Designing a minibinder against a GCN5 family acetyltransferase

Our target was a GCN5 family acetyltransferase from Gammaproteobacteria: MPYPAAIDPNKVGEYPAIVYTGGGYFFDEVLEYRVWCLPDNTVEYSYDIDACHSFVTYQEALAFAENTENSAQPLALVRQFEWVDQPSRGIYIHNKGERLTEWRPEWLDRGTRKPNDIAQFLQKNAVSK

The starting binder had this sequence: SKEEKVKKFKKKLKLSEIRFKHSENYKELKENIKFLKNMPDEELAELLEKLEENAKSPEEMEDVIADFFEDNEDAKDKVESFAAIFQPFLDQ

Every structure and every change in binding described here was predicted by computation, and none was measured.

1. The first candidate carried D63I/E80K. Binder Asp63 grazed target Gln86 and Tyr92, while binder Glu80 lay against the target's like-charged Asp85 and hydrogen-bonded to its Gln86 backbone. When the pair was introduced, the predicted complex was weaker, so the starting binder remained the working design. No reliable binding arrangement emerged, leaving no contacts to explain the loss.

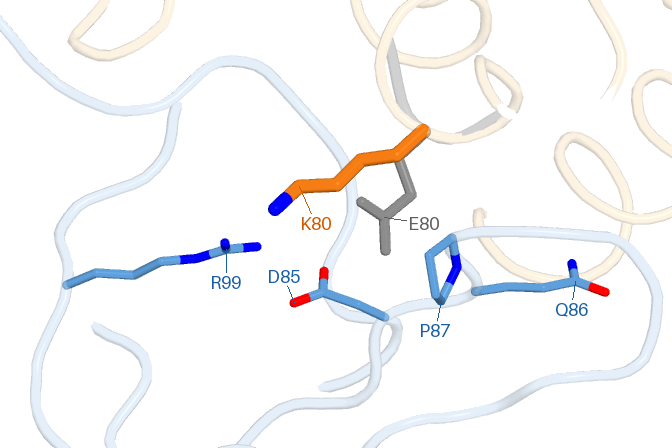
E80K near target Asp85 and Gln86, with the old side chain gray, the new one orange and target residues blue. In every panel, a dashed line is a polar contact in that particular model; the text follows the consensus of the predictions, so the two can differ.

2. Next came E80Y/A84V, both in binder helix 5, where Glu80 faced target Asp85 and Ala84 rested on target Thr21. With these in place, the binder was predicted to underperform the working design. Again its position on the target was uncertain, and neither substitution could be singled out.

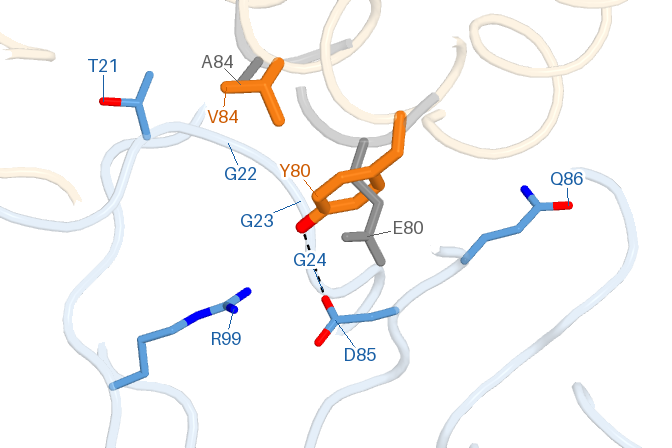
E80Y/A84V with target Thr21, Asp85 and Gln86.

3. R19L/A84S changed that same alanine along with binder Arg19, which touched target Trp36 and Leu75 and formed a salt bridge with target Glu102. The pair seemed inconsequential for predicted binding and was not kept. Leucine retained only the Trp36 contact, while serine hydrogen-bonded to the target's Thr21 backbone. Perhaps the salt bridge was dispensable, or the serine compensated.

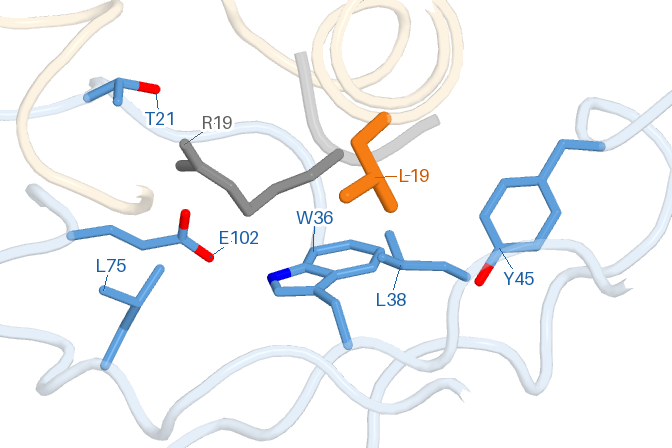
R19L among target Trp36, Leu75 and Glu102.

4. E59Q/E80Q neutralized two binder glutamates. Glu59, in helix 4, lay on target Tyr25 and paired with target Arg110, while Glu80 adjoined target Asp85. Per the model, this probably enhanced recognition, and it became the working design. Binder Gln59 kept Tyr25, reached target Phe121 and hydrogen-bonded to target Asn125, while binder Gln80 hydrogen-bonded to Asp85. An amide can donate hydrogen bonds where a carboxylate cannot, so new bonds, relief of repulsion or both may have helped.

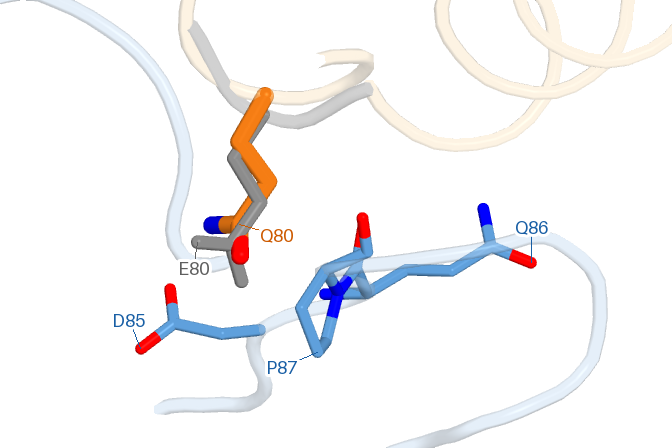
E80Q beside target Asp85, Gln86 and Pro87.

5. R19E reversed a charge in binder helix 1, where Arg19 met target Trp36, Leu75 and Glu102. When it was introduced, the modelled complex was weaker, and arginine stayed. The glutamate touched target Trp36 and Ala72 but formed no salt bridge, and binder His22 left target Ile18. Since neutral leucine had been tolerated alongside A84S, the likely problem was negative charge near Glu102.

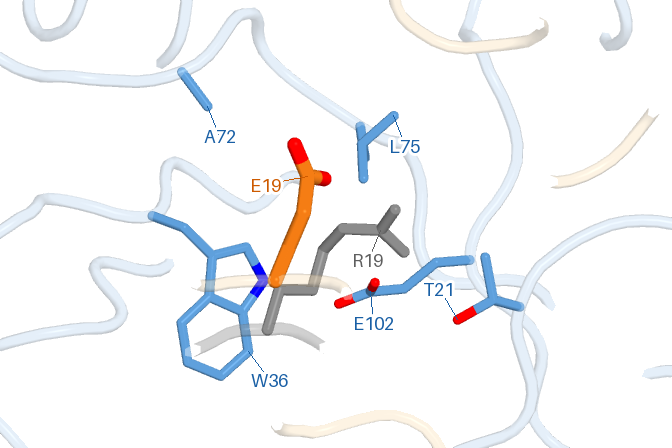
R19E with target Trp36, Ala72 and Glu102.

6. E24P altered a binder loop, where Glu24 lay along target Ile18, Val19 and Tyr20 and shared a backbone hydrogen bond with that valine. With proline in place, the binder far outperformed the working design in the prediction and replaced it. Proline kept Ile18 and Tyr20 but gave up the hydrogen bond. Among other shifts, binder Leu15 gained target Trp36, Cys37 and Ala72. Proline restricts backbone motion, so it may have held the loop in a shape that seated helix 1 better.

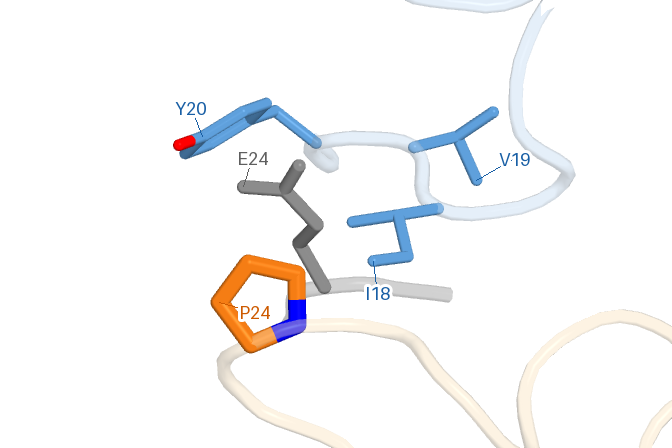
E24P against target Ile18, Val19 and Tyr20.

7. Then came Q59H/D77S. Binder Gln59 touched target Tyr25 and Phe121 and hydrogen-bonded to target Tyr92 and Asn125, while binder Asp77 skimmed target Pro87 and Ser88. The pair appeared to make little difference to computed binding and was set aside. Histidine kept the aromatic neighbors and the Tyr92 bond but lost Asn125, and serine found no lasting partner. Added ring contact with Tyr92 may have offset the missing bond.

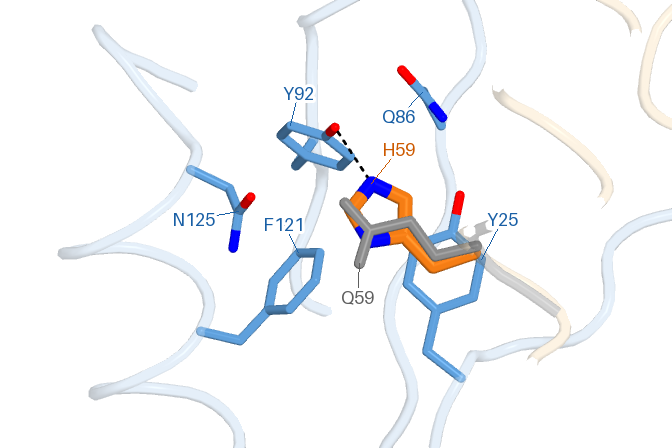
Q59H among target Tyr25, Tyr92, Phe121 and Asn125.

8. R19P/Q87N replaced binder Arg19, which engaged target Trp36 and Glu102, and binder Gln87, which contacted target Glu102, Arg104 and Trp107. Per the model, the pair probably impaired recognition severely, and it was dropped. Asparagine still hydrogen-bonded to the target backbone, but proline lost the salt bridge, and binder Leu15 left target Trp36, Cys37 and Ala72. Proline plausibly distorted helix 1, although the shorter amide may also have contributed.

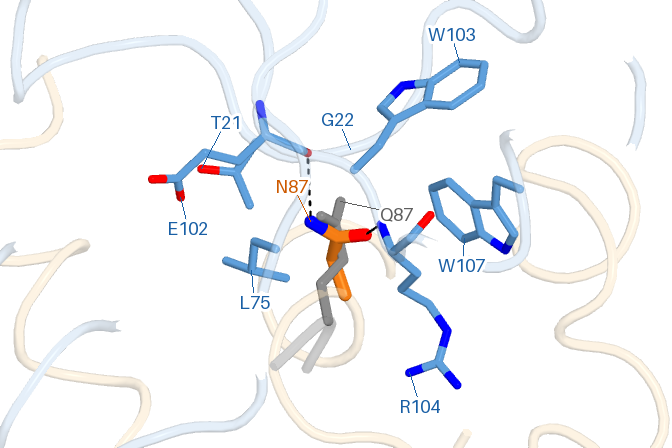
Q87N near target Thr21, Glu102, Arg104 and Trp107.

9. L15I/I65L swapped two isomers. Binder Leu15 lay against target Trp36, Cys37, Leu38 and Ala72, whereas binder Ile65 had no persistent target contact. When both were introduced, the predicted complex was tighter, and this became the working design. Isoleucine traded Cys37 for target Ser71, whose backbone also gained a hydrogen bond from binder Lys12. Branching nearer the backbone may have suited this patch, though binder Leu65, still off the interface, could have acted through the fold.

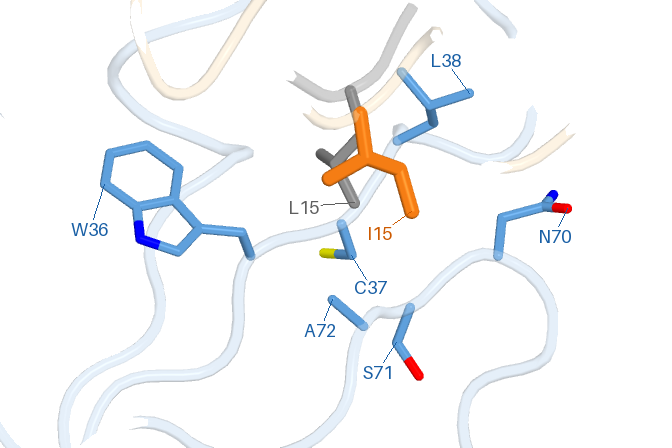
L15I with target Trp36, Leu38, Ser71 and Ala72.

10. P58Y/Q80L involved binder Pro58, nestled at the start of helix 4 against target Gly23, Tyr25, Trp103 and Trp107, and binder Gln80, by then resting on target Gly22. With these substitutions, the binder fell short of the working design in predicted binding and was discarded. Tyrosine shifted to target Gly22 and Gly24 and missed Trp103, while leucine only brushed the target. The large ring may have fitted poorly, but its effect was not isolated.

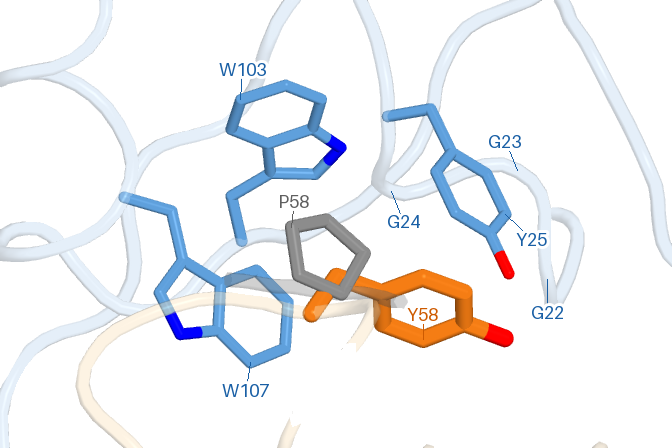
P58Y among target Tyr25, Trp103 and Trp107.

11. Q59I/F89V changed binder Gln59, the hydrogen-bonding partner of target Tyr92 and Asn125, and binder Phe89, a loop residue on target Ala72. The pair seemed strongly unfavorable to modelled binding and went no further. Isoleucine stayed on target Tyr25 and Phe121 but could not supply those hydrogen bonds, and the smaller valine made no stable contact. Either loss could have mattered.

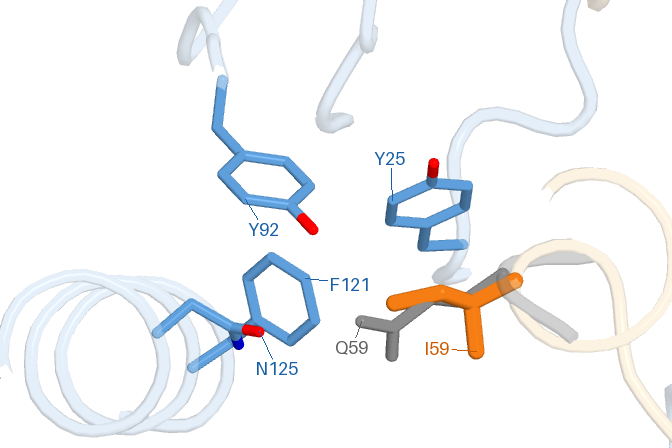
Q59I with target Tyr25, Tyr92, Phe121 and Asn125.

12. I15L/E62Q came next. Binder Ile15 touched target Trp36, Leu38, Ser71 and Ala72, and binder Glu62 hydrogen-bonded to target Tyr25. According to the model, recognition probably suffered greatly, so the working design stood. Leucine let go of Ser71 and Ala72, while glutamine bonded to the target's Gln86 backbone instead of Tyr25. A carboxylate accepts a tyrosine's hydrogen bond more strongly than an amide does, so both sites may have paid a price.

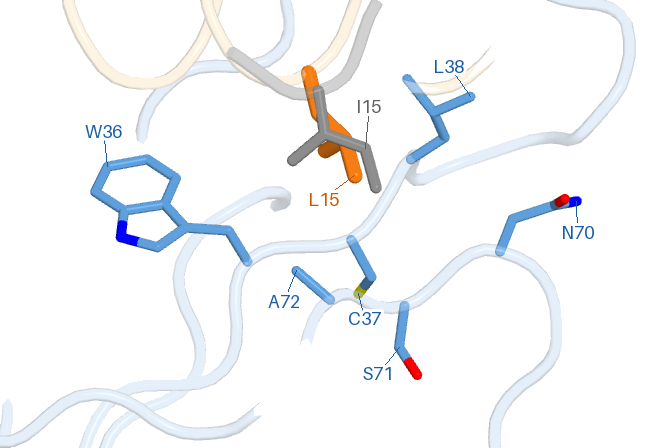
I15L beside target Trp36, Cys37, Leu38 and Ala72.

13. P58Y/L90W altered binder Pro58, beside target Trp103 and Trp107, and binder Leu90, which leaned on target Arg104 and bonded through its backbone to that residue and target Gln73. When the pair was introduced, the computed complex was much weaker, and neither was kept. Tyrosine again missed Trp103, the new tryptophan lost the backbone bonds, and binder Ala55 lost its bonds to Arg104 and Trp107. The added bulk may have pushed these backbone partners apart.

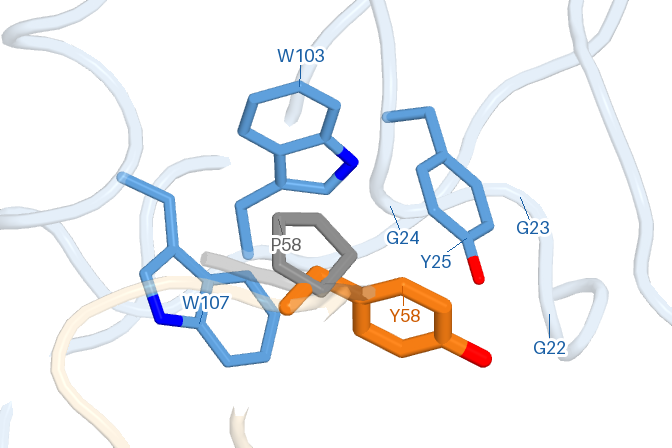
P58Y near target Gly22, Gly24, Trp103 and Trp107.

14. S57V/A66Q replaced binder Ser57, which grazed target Trp107, and binder Ala66, which met target Arg89. With both in place, the binder roughly matched the working design in the prediction and was not adopted. Valine remained marginal to Trp107 and glutamine still met Arg89, suggesting that these positions had room for change but gained little from it.

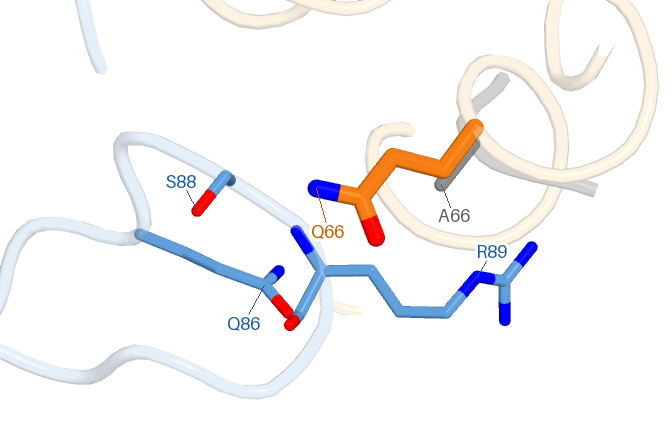
A66Q with target Gln86, Ser88 and Arg89.

15. P58V/Q87K changed binder Pro58, among the target's aromatic rings, and binder Gln87, hydrogen-bonded to target Glu102 and Arg104. The pair seemed to matter little for predicted binding and was not carried forward. Valine kept all of proline's partners, including target Trp103, while lysine preserved the hydrogen bonds and reached target Leu75. A compact side chain at 58 and a long donor at 87 apparently sufficed.

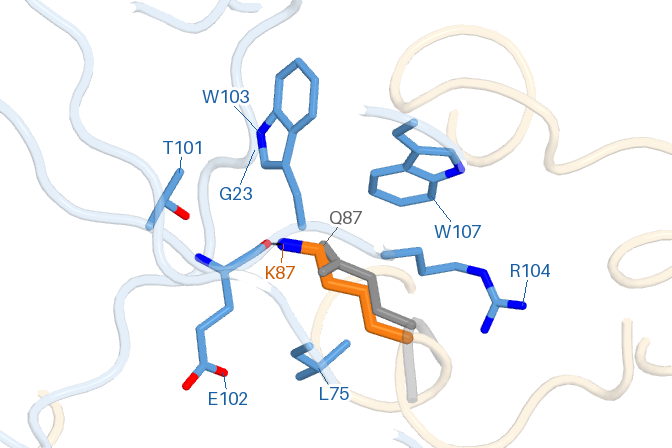
Q87K among target Leu75, Glu102, Arg104 and Trp107.

16. F20Y/M61T put hydroxyl groups at two nonpolar contacts, binder Phe20 on target Val19 and binder Met61 on target Trp107. Per the model, this probably impaired recognition sharply, and it was rejected. Tyrosine still reached Val19, but threonine scarcely met Trp107, and binder Gln87 lost its backbone bond to target Arg104. Losing methionine's reach was a plausible cause, though the tyrosine could not be cleared.

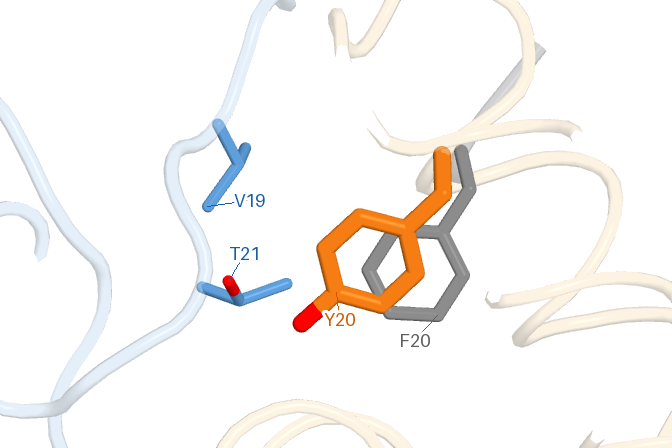
F20Y beside target Val19 and Thr21.

17. Q80K/S81T altered neighbors in binder helix 5, Gln80 on target Gly22 and Ser81 at the fringe of target Thr21. When they were introduced, the predicted complex was about as tight as before, and the working design stood. Threonine stayed peripheral, and lysine formed a salt bridge with target Asp85, perhaps offset by the loss of one between binder Glu70 and target Arg89. This tolerance of lysine cast suspicion on D63I in the first candidate, although the backgrounds differed.

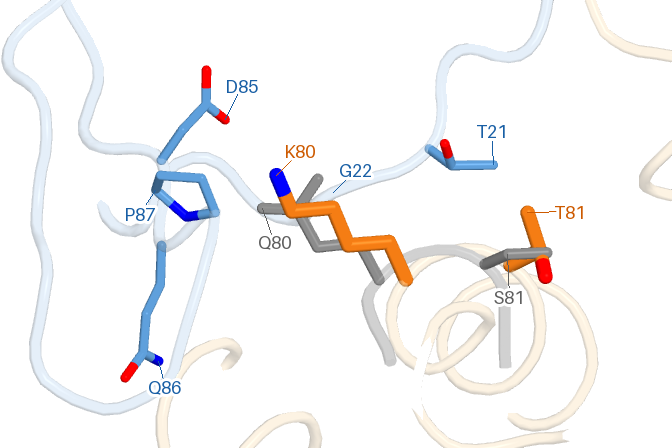
Q80K/S81T with target Thr21, Gly22 and Asp85.

18. E62Q/Q80E moved a negative charge from binder position 62, hydrogen-bonded to target Tyr25, to binder position 80, which touched target Gly22. With this exchange, the binder was computed to underperform the working design and was dropped. The glutamine lost the Tyr25 bond, and the glutamate sat near target Asp85. Both the missing bond and charge repulsion were plausible costs.

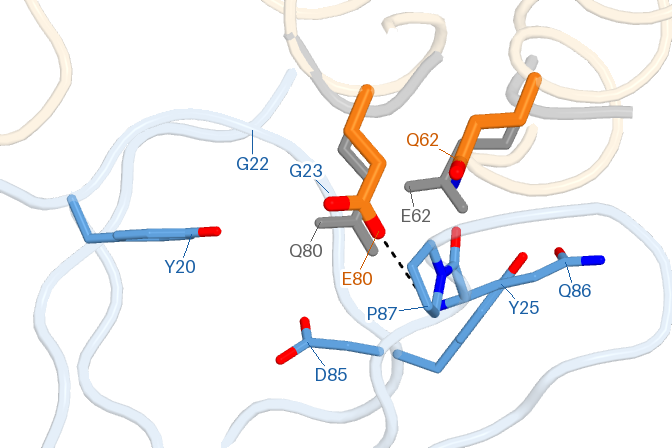
E62Q/Q80E near target Tyr25, Asp85 and Gln86.

19. P58F/Q59F placed adjacent rings in binder helix 4, where Pro58 reached target Trp103 and Gln59 engaged target Tyr92, Phe121 and Asn125. In the model, the pair probably weakened recognition, and it was not kept. Both rings touched target Tyr25, but binder Phe58 missed Trp103, and binder Phe59 lost Phe121 and the hydrogen bonds. Aromatic surroundings apparently did not make more rings a good fit.

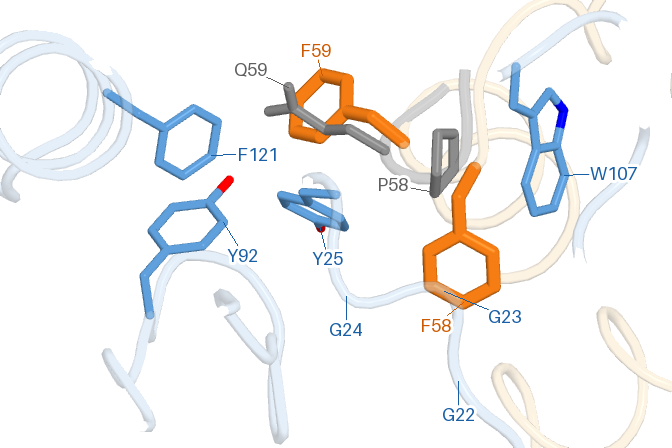
P58F/Q59F among target Tyr25, Tyr92, Trp107 and Phe121.

The best design overall was candidate 9, which carried L15I/E24P/E59Q/I65L/E80Q and was predicted to bind far better than the start, with a confidently modelled interface: SKEEKVKKFKKKLKISEIRFKHSPNYKELKENIKFLKNMPDEELAELLEKLEENAKSPQEMEDVLADFFEDNEDAKDKVQSFAAIFQPFLDQ

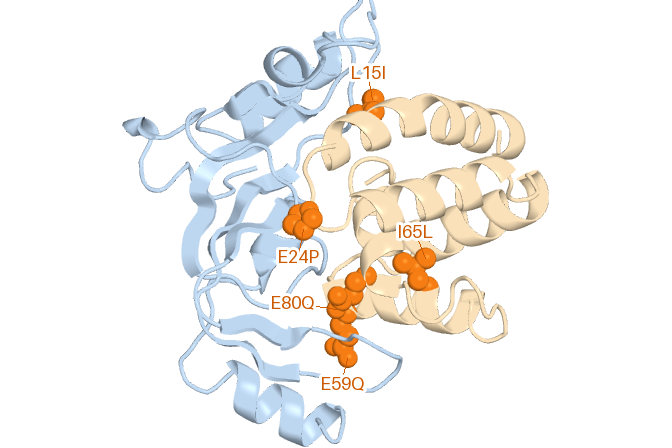
The final complex, with the target pale blue, the binder pale orange and side chains that differ from the start as orange spheres.

So what did this target want? The predictions favored proline at binder position 24, beside target Tyr20, the only gain traced to a single substitution. In binder helix 1, they favored branched, nonpolar Ile15 against target Trp36, Leu38 and Ala72, with Arg19 facing target Glu102, although leucine was tolerated there in one pair.

Along binder helix 4, they favored a compact proline or valine at 58, a polar residue able to bond to target Tyr92 at 59, a long nonpolar methionine at 61 against target Trp107, and a carboxylate at 62 for target Tyr25. Glutamine or lysine suited both binder position 80, near target Asp85, and position 87, at the target's Glu102 backbone. The binder's Phe89 and Leu90 supplied nonpolar and backbone contacts around target Ala72 and Arg104.

The predictions disfavored acids at binder positions 19 and 80, proline at 19 within the helix, large rings at 58 or 90, purely nonpolar side chains at 59, and smaller ones at 61 or 89. Except for the acid at 19, those warnings came from paired substitutions, so each remained an inference.